Side-chain changes in a minibinder against elongation factor Tu

The site considered here, on elongation factor Tu from Eubacteriales, poses a mixed chemical problem. Methionines and aromatic rings lie beside side-chain amides, lysines and exposed backbone, so a binder has to cover greasy surface while providing for the polar groups it shields from water. All structures and binding outcomes described here are computed predictions, not measurements.

The target sequence, which may be a single domain of the protein, is: MLEFVADIYLYEENGGAMKGDGWSGMMPQLNMDGKFVMSKILANKPLKKGEWHEVIIQLPYGDKFEYIKETIKEGYEFKLNFGGKILGIGRVKLM

The starting design, a minibinder of 83 residues, is: MSEEELERKKERLIRELREIAEEVRKGNVTPELIMELANIYQKVASLFGVDEPSIMRAKERMFDEPDGESVATFVRLLIEFLQ

Backbone model:
């Protein structure tokens, strides 16, 4: 399990990826430079679209891959997909 | 994209999922296999959409407890969705 703090922004217009706001426990795909990784988002409040949120992100096998550990560092910017569509963006804040 | 091209992509994804299912049956559930499955899932979701609650629950179960049974269930449901 690789766990890190990130700032994320969920687009208000998301092409139907997600109708409502985000929630704690949602499992988007993290797009790491075109390679998709399963993720879980942990938050203590609903994740309103159109705003930045500080969240915890978990990658279940992230610690098993050197290229993930080398990429997921403070300041790394990534995209999020949900339902196969672009949901939003994020940036790694703390490891 | 034509309907013919989309159908060919579906058939290729089913073959890839069946190959993963075979590795799972052999007991070869590795982090690399799970990562490959995540990328196949993304392709399925992008091309055809995935909004099935049973598939979402199976994905969560596999995230929490990645073993032969959980992975096989998720793969089977994806194949059924594509057929």
């Amino acid at each position: 399990m690789l766990e890190f703090v990130a700032d994320i922004y969920l687009y208000e217009e998301n092409g139907g990826a997600m109708k409502g706001d985000g929630w704690s426990g949602m499992m988007p795909q993290l797009n790491m430079d075109g390679k998709f990784v399963m993720s879980k988002i942990l938050a203590n409040k609903p994740l309103k679209k159109g705003e930045w949120h500080e969240v915890i992100i978990q990658l279940p096998y992230g610690d098993k891959f050197e290229y993930i550990k080398e990429t997921i560092k403070e300041g790394y910017e990534f995209k999020l997909n949900f339902g196969g569509k672009i949901l939003g963006i994020g940036r790694v804040k703390l490891m | 994209m034509s309907e013919e091209e989309l159908e060919r992509k579906k058939e290729r994804l089913i073959r890839e999922l069946r190959e993963i299912a075979e590795e799972v049956r052999k007991g070869n559930v590795t982090p690399e296999l799970i990562m490959e499955l995540a990328n196949i899932y993304q392709k399925v979701a992008s091309l055809f959409g995935v909004d099935e609650p049973s598939i979402m629950r199976a994905k969560e179960r596999m995230f929490d407890e990645p073993d032969g049974e959980s992975v096989a269930t998720f793969v089977r449901l994806l194949i059924e969705f594509l057929q």

The binder's second helix runs from target Tyr61 and Phe65, past the strand residues Gln29, Phe36 and Val37 of the target, to the target loop at Gly84. Its third helix faces target Met27, Met38 and Lys40. Each round mutates the parent, meaning the best design so far, and is judged against it. Residues not marked as the target's belong to the binder.

In round 1, the predicted effect of Pro31→Gln on binding is strongly unfavorable. Pro31, at the start of the second helix, rests against target Tyr61, Lys64 and Phe65. The variant cannot be placed reliably on the target, so its contacts are unknown. A compact, nonpolar ring may suit this aromatic patch better than a flexible amide does.

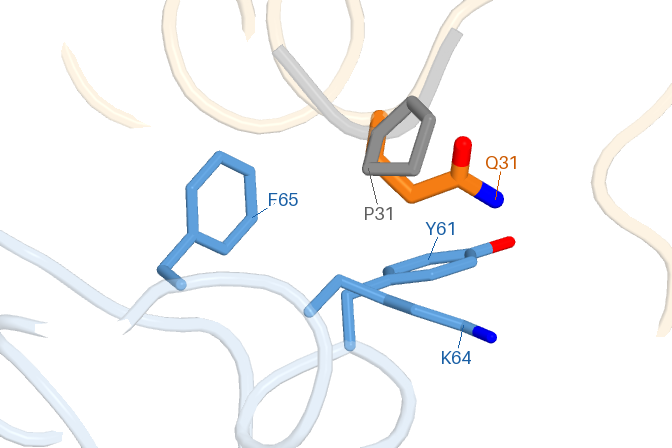
Pro31→Gln is shown with the old side chain in gray, the new one in orange, and target Tyr61, Lys64 and Phe65 in blue. Here and below, any dashes link polar atoms that lie close in one sampled model; the discussion ignores those that don't recur across predictions.

Round 2 combines Ser46→Thr with Pro66→Ala and is likely a wash. Ser46, in the second helix, hydrogen-bonds to the backbone of target Gly84, which threonine only grazes. In the loop after the third helix, alanine keeps proline's contact with target Tyr61, and elsewhere Met56 comes to lie against target Phe82. The changes may be individually minor or may cancel, and neither mutation is kept.

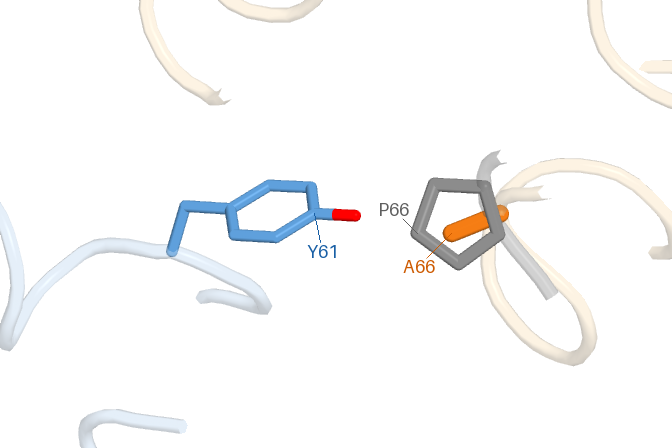
Pro66→Ala is shown beside target Tyr61.

Per the model, Gln42→Leu with Pro66→Phe, in round 3, probably lowers affinity sharply. In the parent, Gln42 of the second helix lies against target Phe36 and Asn81, and Pro66 against target Tyr61. No dependable binding geometry emerges for the variant, and the loss of the amide cannot be separated from the added bulk in the loop.

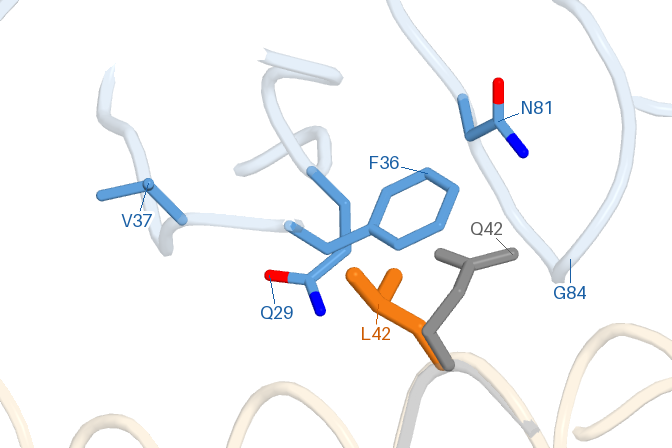
Gln42→Leu is laid onto the parent's pose, among target Gln29, Phe36, Val37, Asn81 and Gly84.

In round 4, Ala45→Gln has an unfavorable computed effect on binding. Ala45, in the second helix, just brushes target Gly83 and Gly84. Glutamine makes fuller contact with target Gly83, but Tyr41 comes away from target Gln29. The longer side chain may need more room than this glycine loop allows.

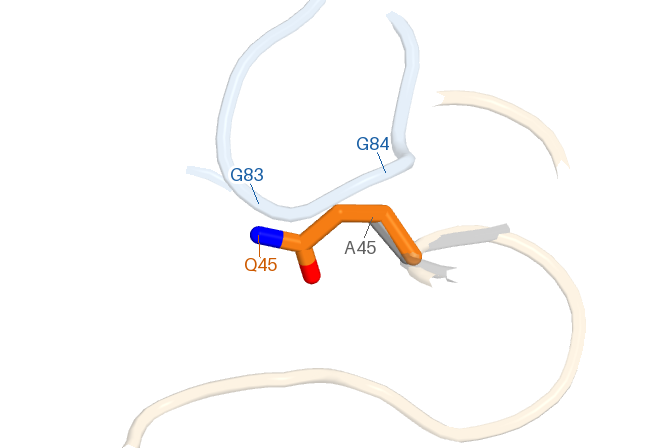
Ala45→Gln is shown next to target Gly83 and Gly84.

Asn39→Met, in round 5, is likely a large setback. Asn39 sits midway along the second helix, touching target Phe36 and hydrogen-bonding to its backbone. With methionine, the binder's position becomes uncertain. A reasonable inference is that this strand backbone needs a polar partner, a role that a thioether fills poorly.

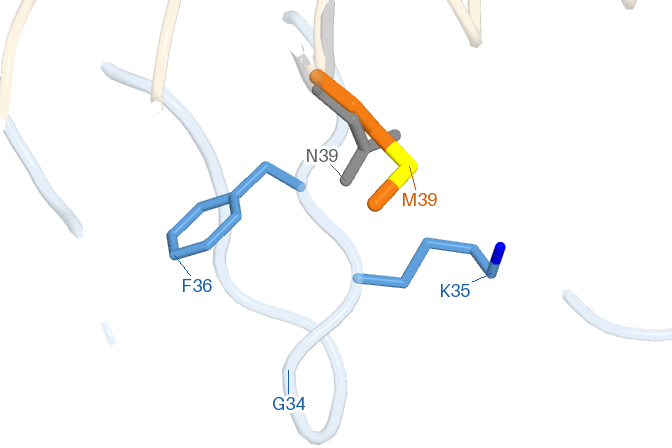
Asn39→Met is superimposed on the parent's pose, with target Gly34, Lys35 and Phe36.

In round 6, the model suggests that Gln42→Phe lowers affinity. The ring retains the contacts with target Phe36 and Asn81 and also reaches target Gly84. However, the hydrogen bonds from Asn39 and Ser46 to the target backbone disappear, as does the contact of Tyr41 with target Gln29. The ring appears to fit at its neighbors' expense.

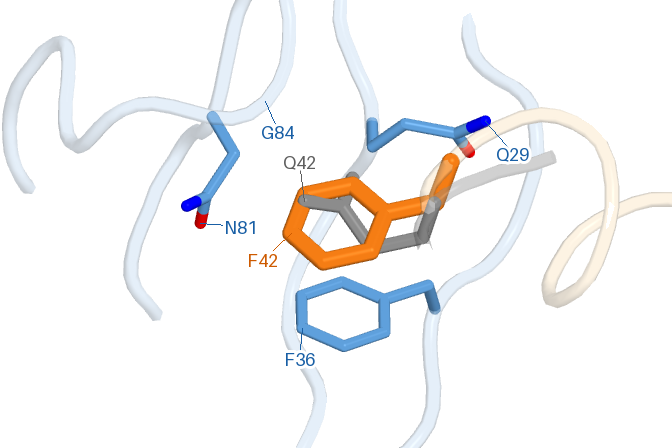
Gln42→Phe is shown among target Gln29, Phe36, Asn81 and Gly84.

For Pro66→Arg, in round 7, the predicted effect on binding is unfavorable. Arginine stays on target Tyr61 and extends to target Pro60, while Pro31 loses target Tyr61 and Glu32 loses target Phe65. Since alanine was tolerated here in round 2, the length or charge of arginine is a likelier cause than the removal of proline.

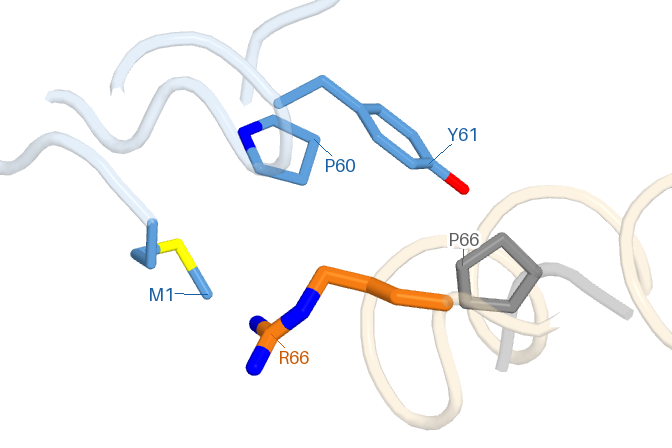
Pro66→Arg is shown with target Met1, Pro60 and Tyr61.

Phe63→Trp, in round 8, is likely neither a gain nor a loss. From the third helix, Phe63 spreads over target Met1, Met27, Ser39, Lys40, Gln58 and Pro60. Tryptophan covers much the same surface, exchanging target Met1 for target Met38, while Asn39 ceases to nestle against target Phe36. A larger ring seems to bring no net benefit, and it is not retained.

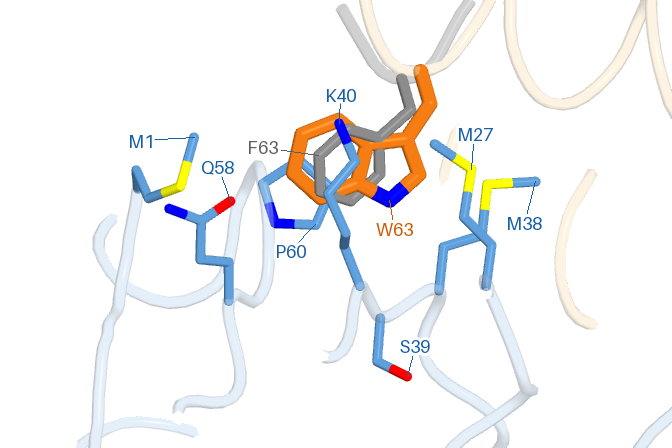
Phe63→Trp is shown against target Met1, Met27, Met38, Ser39, Lys40, Gln58 and Pro60.

According to the model, Ser46→Val in round 9 probably leaves affinity unchanged. Nonpolar contact with target Gly84 replaces the hydrogen bond to its backbone, and Gln42 slips off target Asn81. Together with round 2, this suggests that the serine's hydrogen bond is dispensable. The parent keeps Ser46.

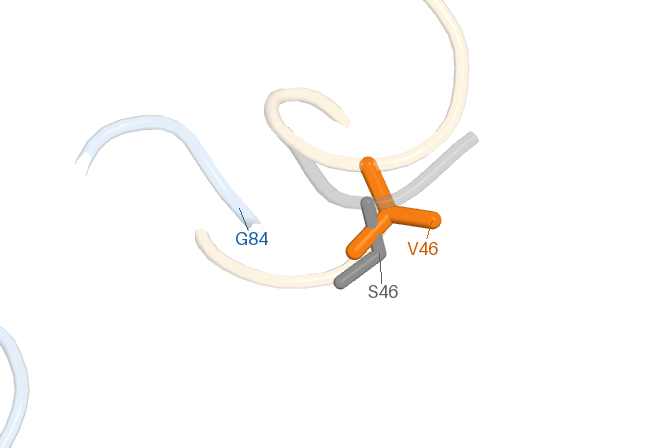
Ser46→Val is shown beside target Gly84.

Round 10 pairs Gln42→Ile with Val50→Leu, and the computed effect on binding is strongly unfavorable. In the parent, Gln42 meets target Phe36 and Asn81, whereas the loop residue Val50 scarcely reaches target Gly83. The variant has no trustworthy placement. Round 6 casts suspicion on a hydrophobic residue at position 42, but a contribution from Leu50 cannot be excluded.

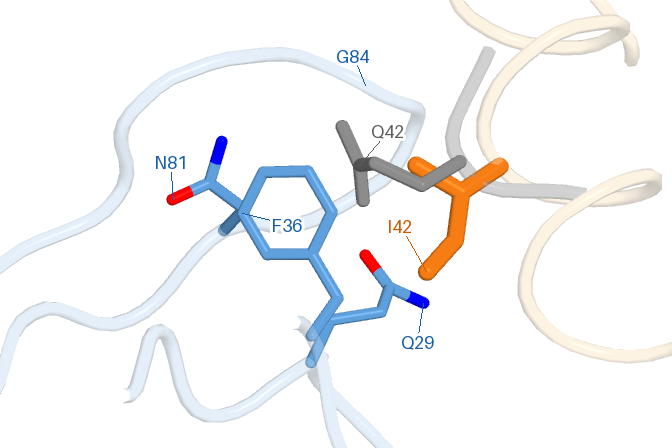
Gln42→Ile is shown with target Gln29, Phe36, Asn81 and Gly84.

Gln42→Asn, in round 11, is likely a setback. The shorter amide still touches target Phe36 and now hydrogen-bonds to target Asn81, while Ala45 and Ser46 settle against target Gly83 and Gly84, respectively. These contacts do not explain the decline, although the result suggests that length matters here as well as polarity. The starting design remains the parent.

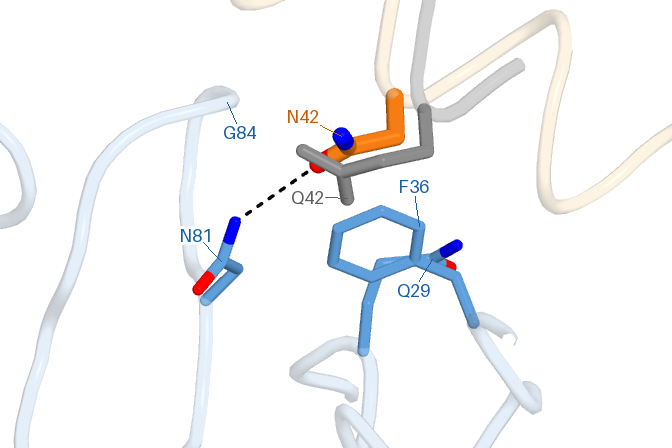
Gln42→Asn is shown among target Gln29, Phe36, Asn81 and Gly84.

Per the model, Ala38→Ser with Asp64→Asn, in round 12, probably boosts affinity. Ala38, in the second helix, hydrogen-bonds to target Gln29 through its own backbone. Serine preserves that bond, and its hydroxyl adds others to target Gln29 and to the backbone of target Phe36 and Met38. In the third helix, the salt bridge from Asp64 to target Lys40 becomes a hydrogen bond from asparagine. A small hydroxyl satisfying polar groups on the strands is a plausible source of the gain, but neither mutation is tested alone. Both pass into the new parent.

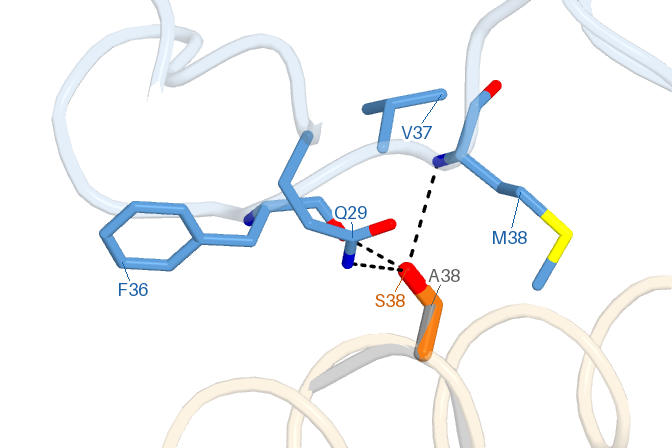
Ala38→Ser is shown with target Gln29, Phe36, Val37 and Met38.

In round 13, Gln42→Phe together with Glu60→Ile has an unfavorable predicted effect on binding. In this parent, Gln42 also hydrogen-bonds to the backbone of target Gly84. Phenylalanine touches target Phe36, Asn81 and Gly84 but cannot supply that bond. Position 60, in the third helix, contacts target Met27 with either side chain, and Ala45 gains contact with target Gly83. The result agrees with round 6, though the share due to Ile60 is unknown.

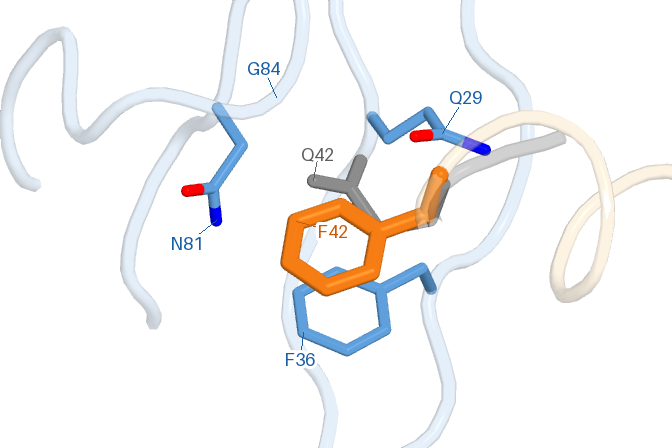
Gln42→Phe is shown facing target Gln29, Phe36, Asn81 and Gly84.

Met35→Leu with Lys59→Tyr, in round 14, is likely an improvement. Leucine, in the second helix, takes over methionine's contacts with target Val37 and Phe65. In the third helix, Lys59 touches target Met38 and hydrogen-bonds to target Gln29 and the backbone of target Met27; tyrosine gives up those bonds and lies against both methionines. Ser38 loses its bond to the backbone of target Met38, while Gln42 trades packing against target Asn81 for a hydrogen bond and makes fuller contact with target Gly84. Aromatic rings generally pair well with methionine, and leucine has less flexibility to lose on binding, so either mutation could contribute. Both are carried forward.

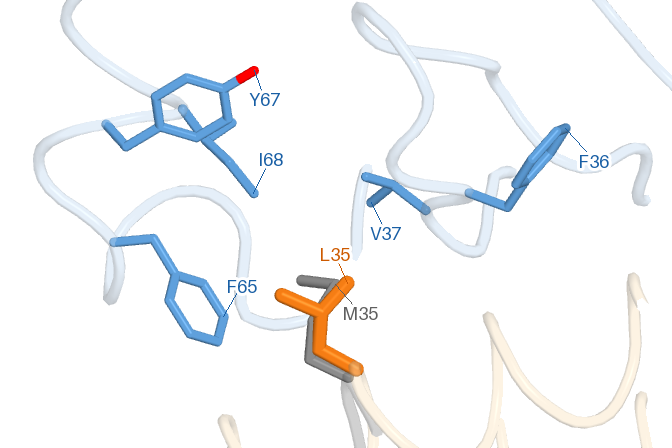
Met35→Leu is shown with target Phe36, Val37, Phe65, Tyr67 and Ile68.

In round 15, the model indicates that Met62→Ile probably raises affinity. Both side chains reach from the third helix to target Met38, and the adjacent Phe63 gains target Met1 while losing target Ser39. The contacts offer little explanation, although a stiffer, branched residue may fit this spot more snugly. Ile62 joins the parent.

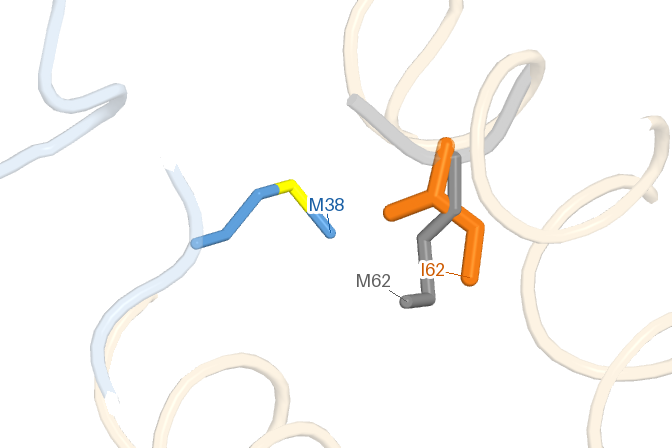
Met62→Ile is shown beside target Met38.

Round 16 combines Tyr41→Thr and Gln42→Asn, with an unfavorable computed effect on binding. Position 41 only skims target Gln29 before and after. Asn42 stays on target Phe36, but its hydrogen bonds go to target Gln29 and the backbone of target Gly83, where glutamine's went to target Asn81 and the backbone of target Gly84. Ser38 regains its bond to target Met38, and Ala45 and Ser46 meet target Phe82 and Gly83, respectively. As in round 11, new contacts around a shorter amide do not make a better design, though Thr41 may share responsibility.

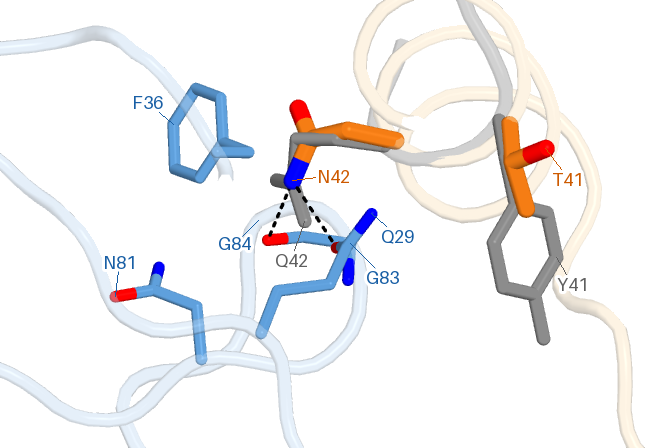
Gln42→Asn and Tyr41→Thr are shown with target Gln29, Phe36, Asn81, Gly83 and Gly84.

Ser38→Asn, in round 17, is likely a step backward. Asparagine reproduces serine's hydrogen bonds to target Gln29 and the backbone of target Phe36, and also presses against target Gln29 and Met38. Meanwhile Leu35 loses target Val37, and Gln42 picks up target Gln29 but gives up its bond to target Asn81 and its packing against target Gly84. The extra bulk plausibly disturbs the seating of the helix.

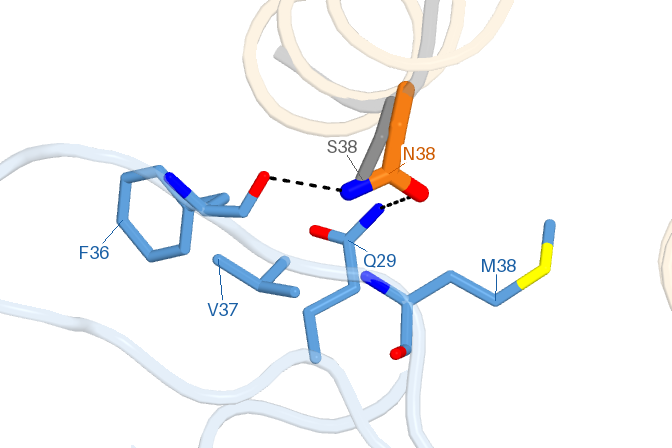
Ser38→Asn is shown among target Gln29, Phe36, Val37 and Met38.

Per the model, Leu35→Val in round 18 probably lowers affinity greatly. Leucine spans target Val37 and Phe65, as methionine did, whereas valine reaches only the latter. Valine seems too short to bridge this hydrophobic patch, and its weaker preference for helices may add to the cost. The parent is still that of round 15.

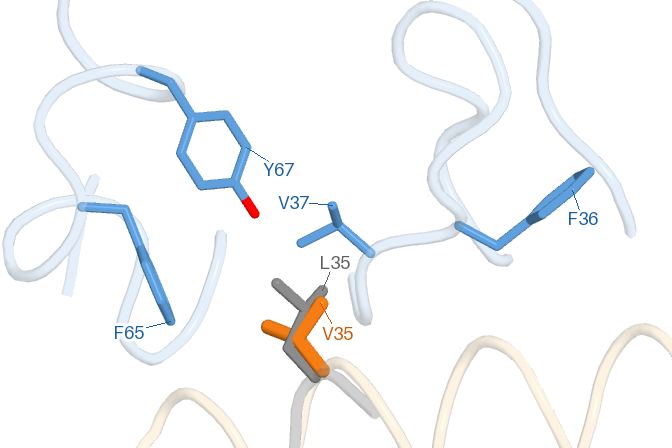
Leu35→Val is shown with target Phe36, Val37, Phe65 and Tyr67.

In round 19, the predicted effect of Phe63→Val on binding is favorable. Valine keeps the contacts with target Met27 and Met38 and relinquishes target Met1, Lys40 and Pro60. Ile34 and Ser38 now meet target Met38, and Tyr59 meets target Gln29, although Pro31 leaves target Tyr61. Removing the ring may let both helices settle more closely, something the exchange of one ring for another in round 8 would not achieve. Val63 is retained.

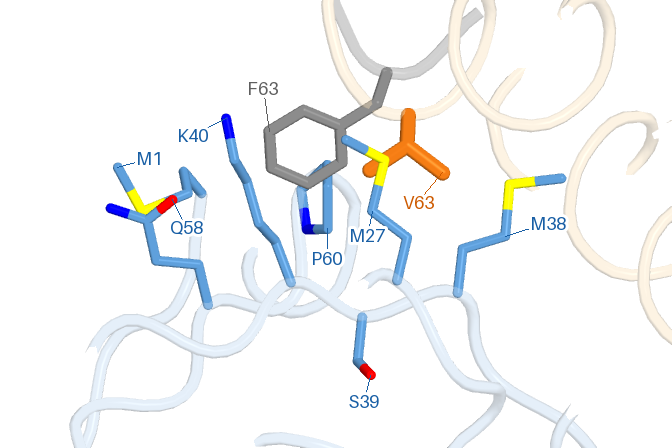
Phe63→Val is shown against target Met1, Met27, Met38, Ser39, Lys40, Gln58 and Pro60.

The best design overall carries Met35→Leu, Ala38→Ser, Lys59→Tyr, Met62→Ile, Phe63→Val and Asp64→Asn. It is predicted to bind far better than the starting design, and its interface is modelled with confidence.

Its sequence is: MSEEELERKKERLIRELREIAEEVRKGNVTPELILELSNIYQKVASLFGVDEPSIMRAYERIVNEPDGESVATFVRLLIEFLQ

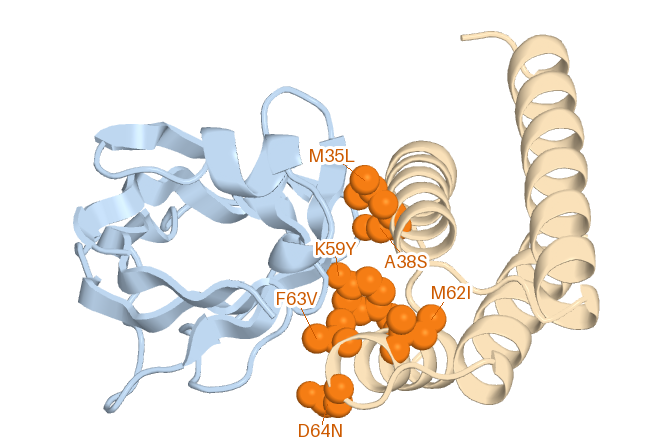
The whole final complex is shown with the target in pale blue, the binder in pale orange, and the side chains that differ from the start as orange spheres.

Against this target, the predictions favor a second helix that is mainly nonpolar where it meets the target's aromatic patch and polar where it crosses the strands. Pro31 and Ile34 cover target Phe65 and Tyr61, and position 35 needs a hydrophobic side chain long enough to span target Val37 and Phe65, such as leucine. Further along, the preferred residues are a small serine at 38, bonding to target Gln29 and the strand backbone, asparagine at 39 for the backbone of target Phe36, and glutamine at 42, reaching target Asn81 and Gly84.

On the third helix, the predictions favor close packing around target Met27 and Met38, with branched aliphatic residues at 62 and 63, each supported by a single mutation. Tyr59 on the same methionines and Asn64 beside target Lys40 belong to improved designs, but their separate contributions are unresolved. Position 46 tolerates small substitutions, and position 66 appears to accept alanine as well as proline. The changes to avoid are glutamine at 31, shortening at 35 or 42, hydrophobic replacement of the amides at 39 and 42, and bulky residues at 38, 45 or 66. A side chain that gains contacts of its own often displaces those of its neighbors, so each mutation is best judged across the whole predicted interface.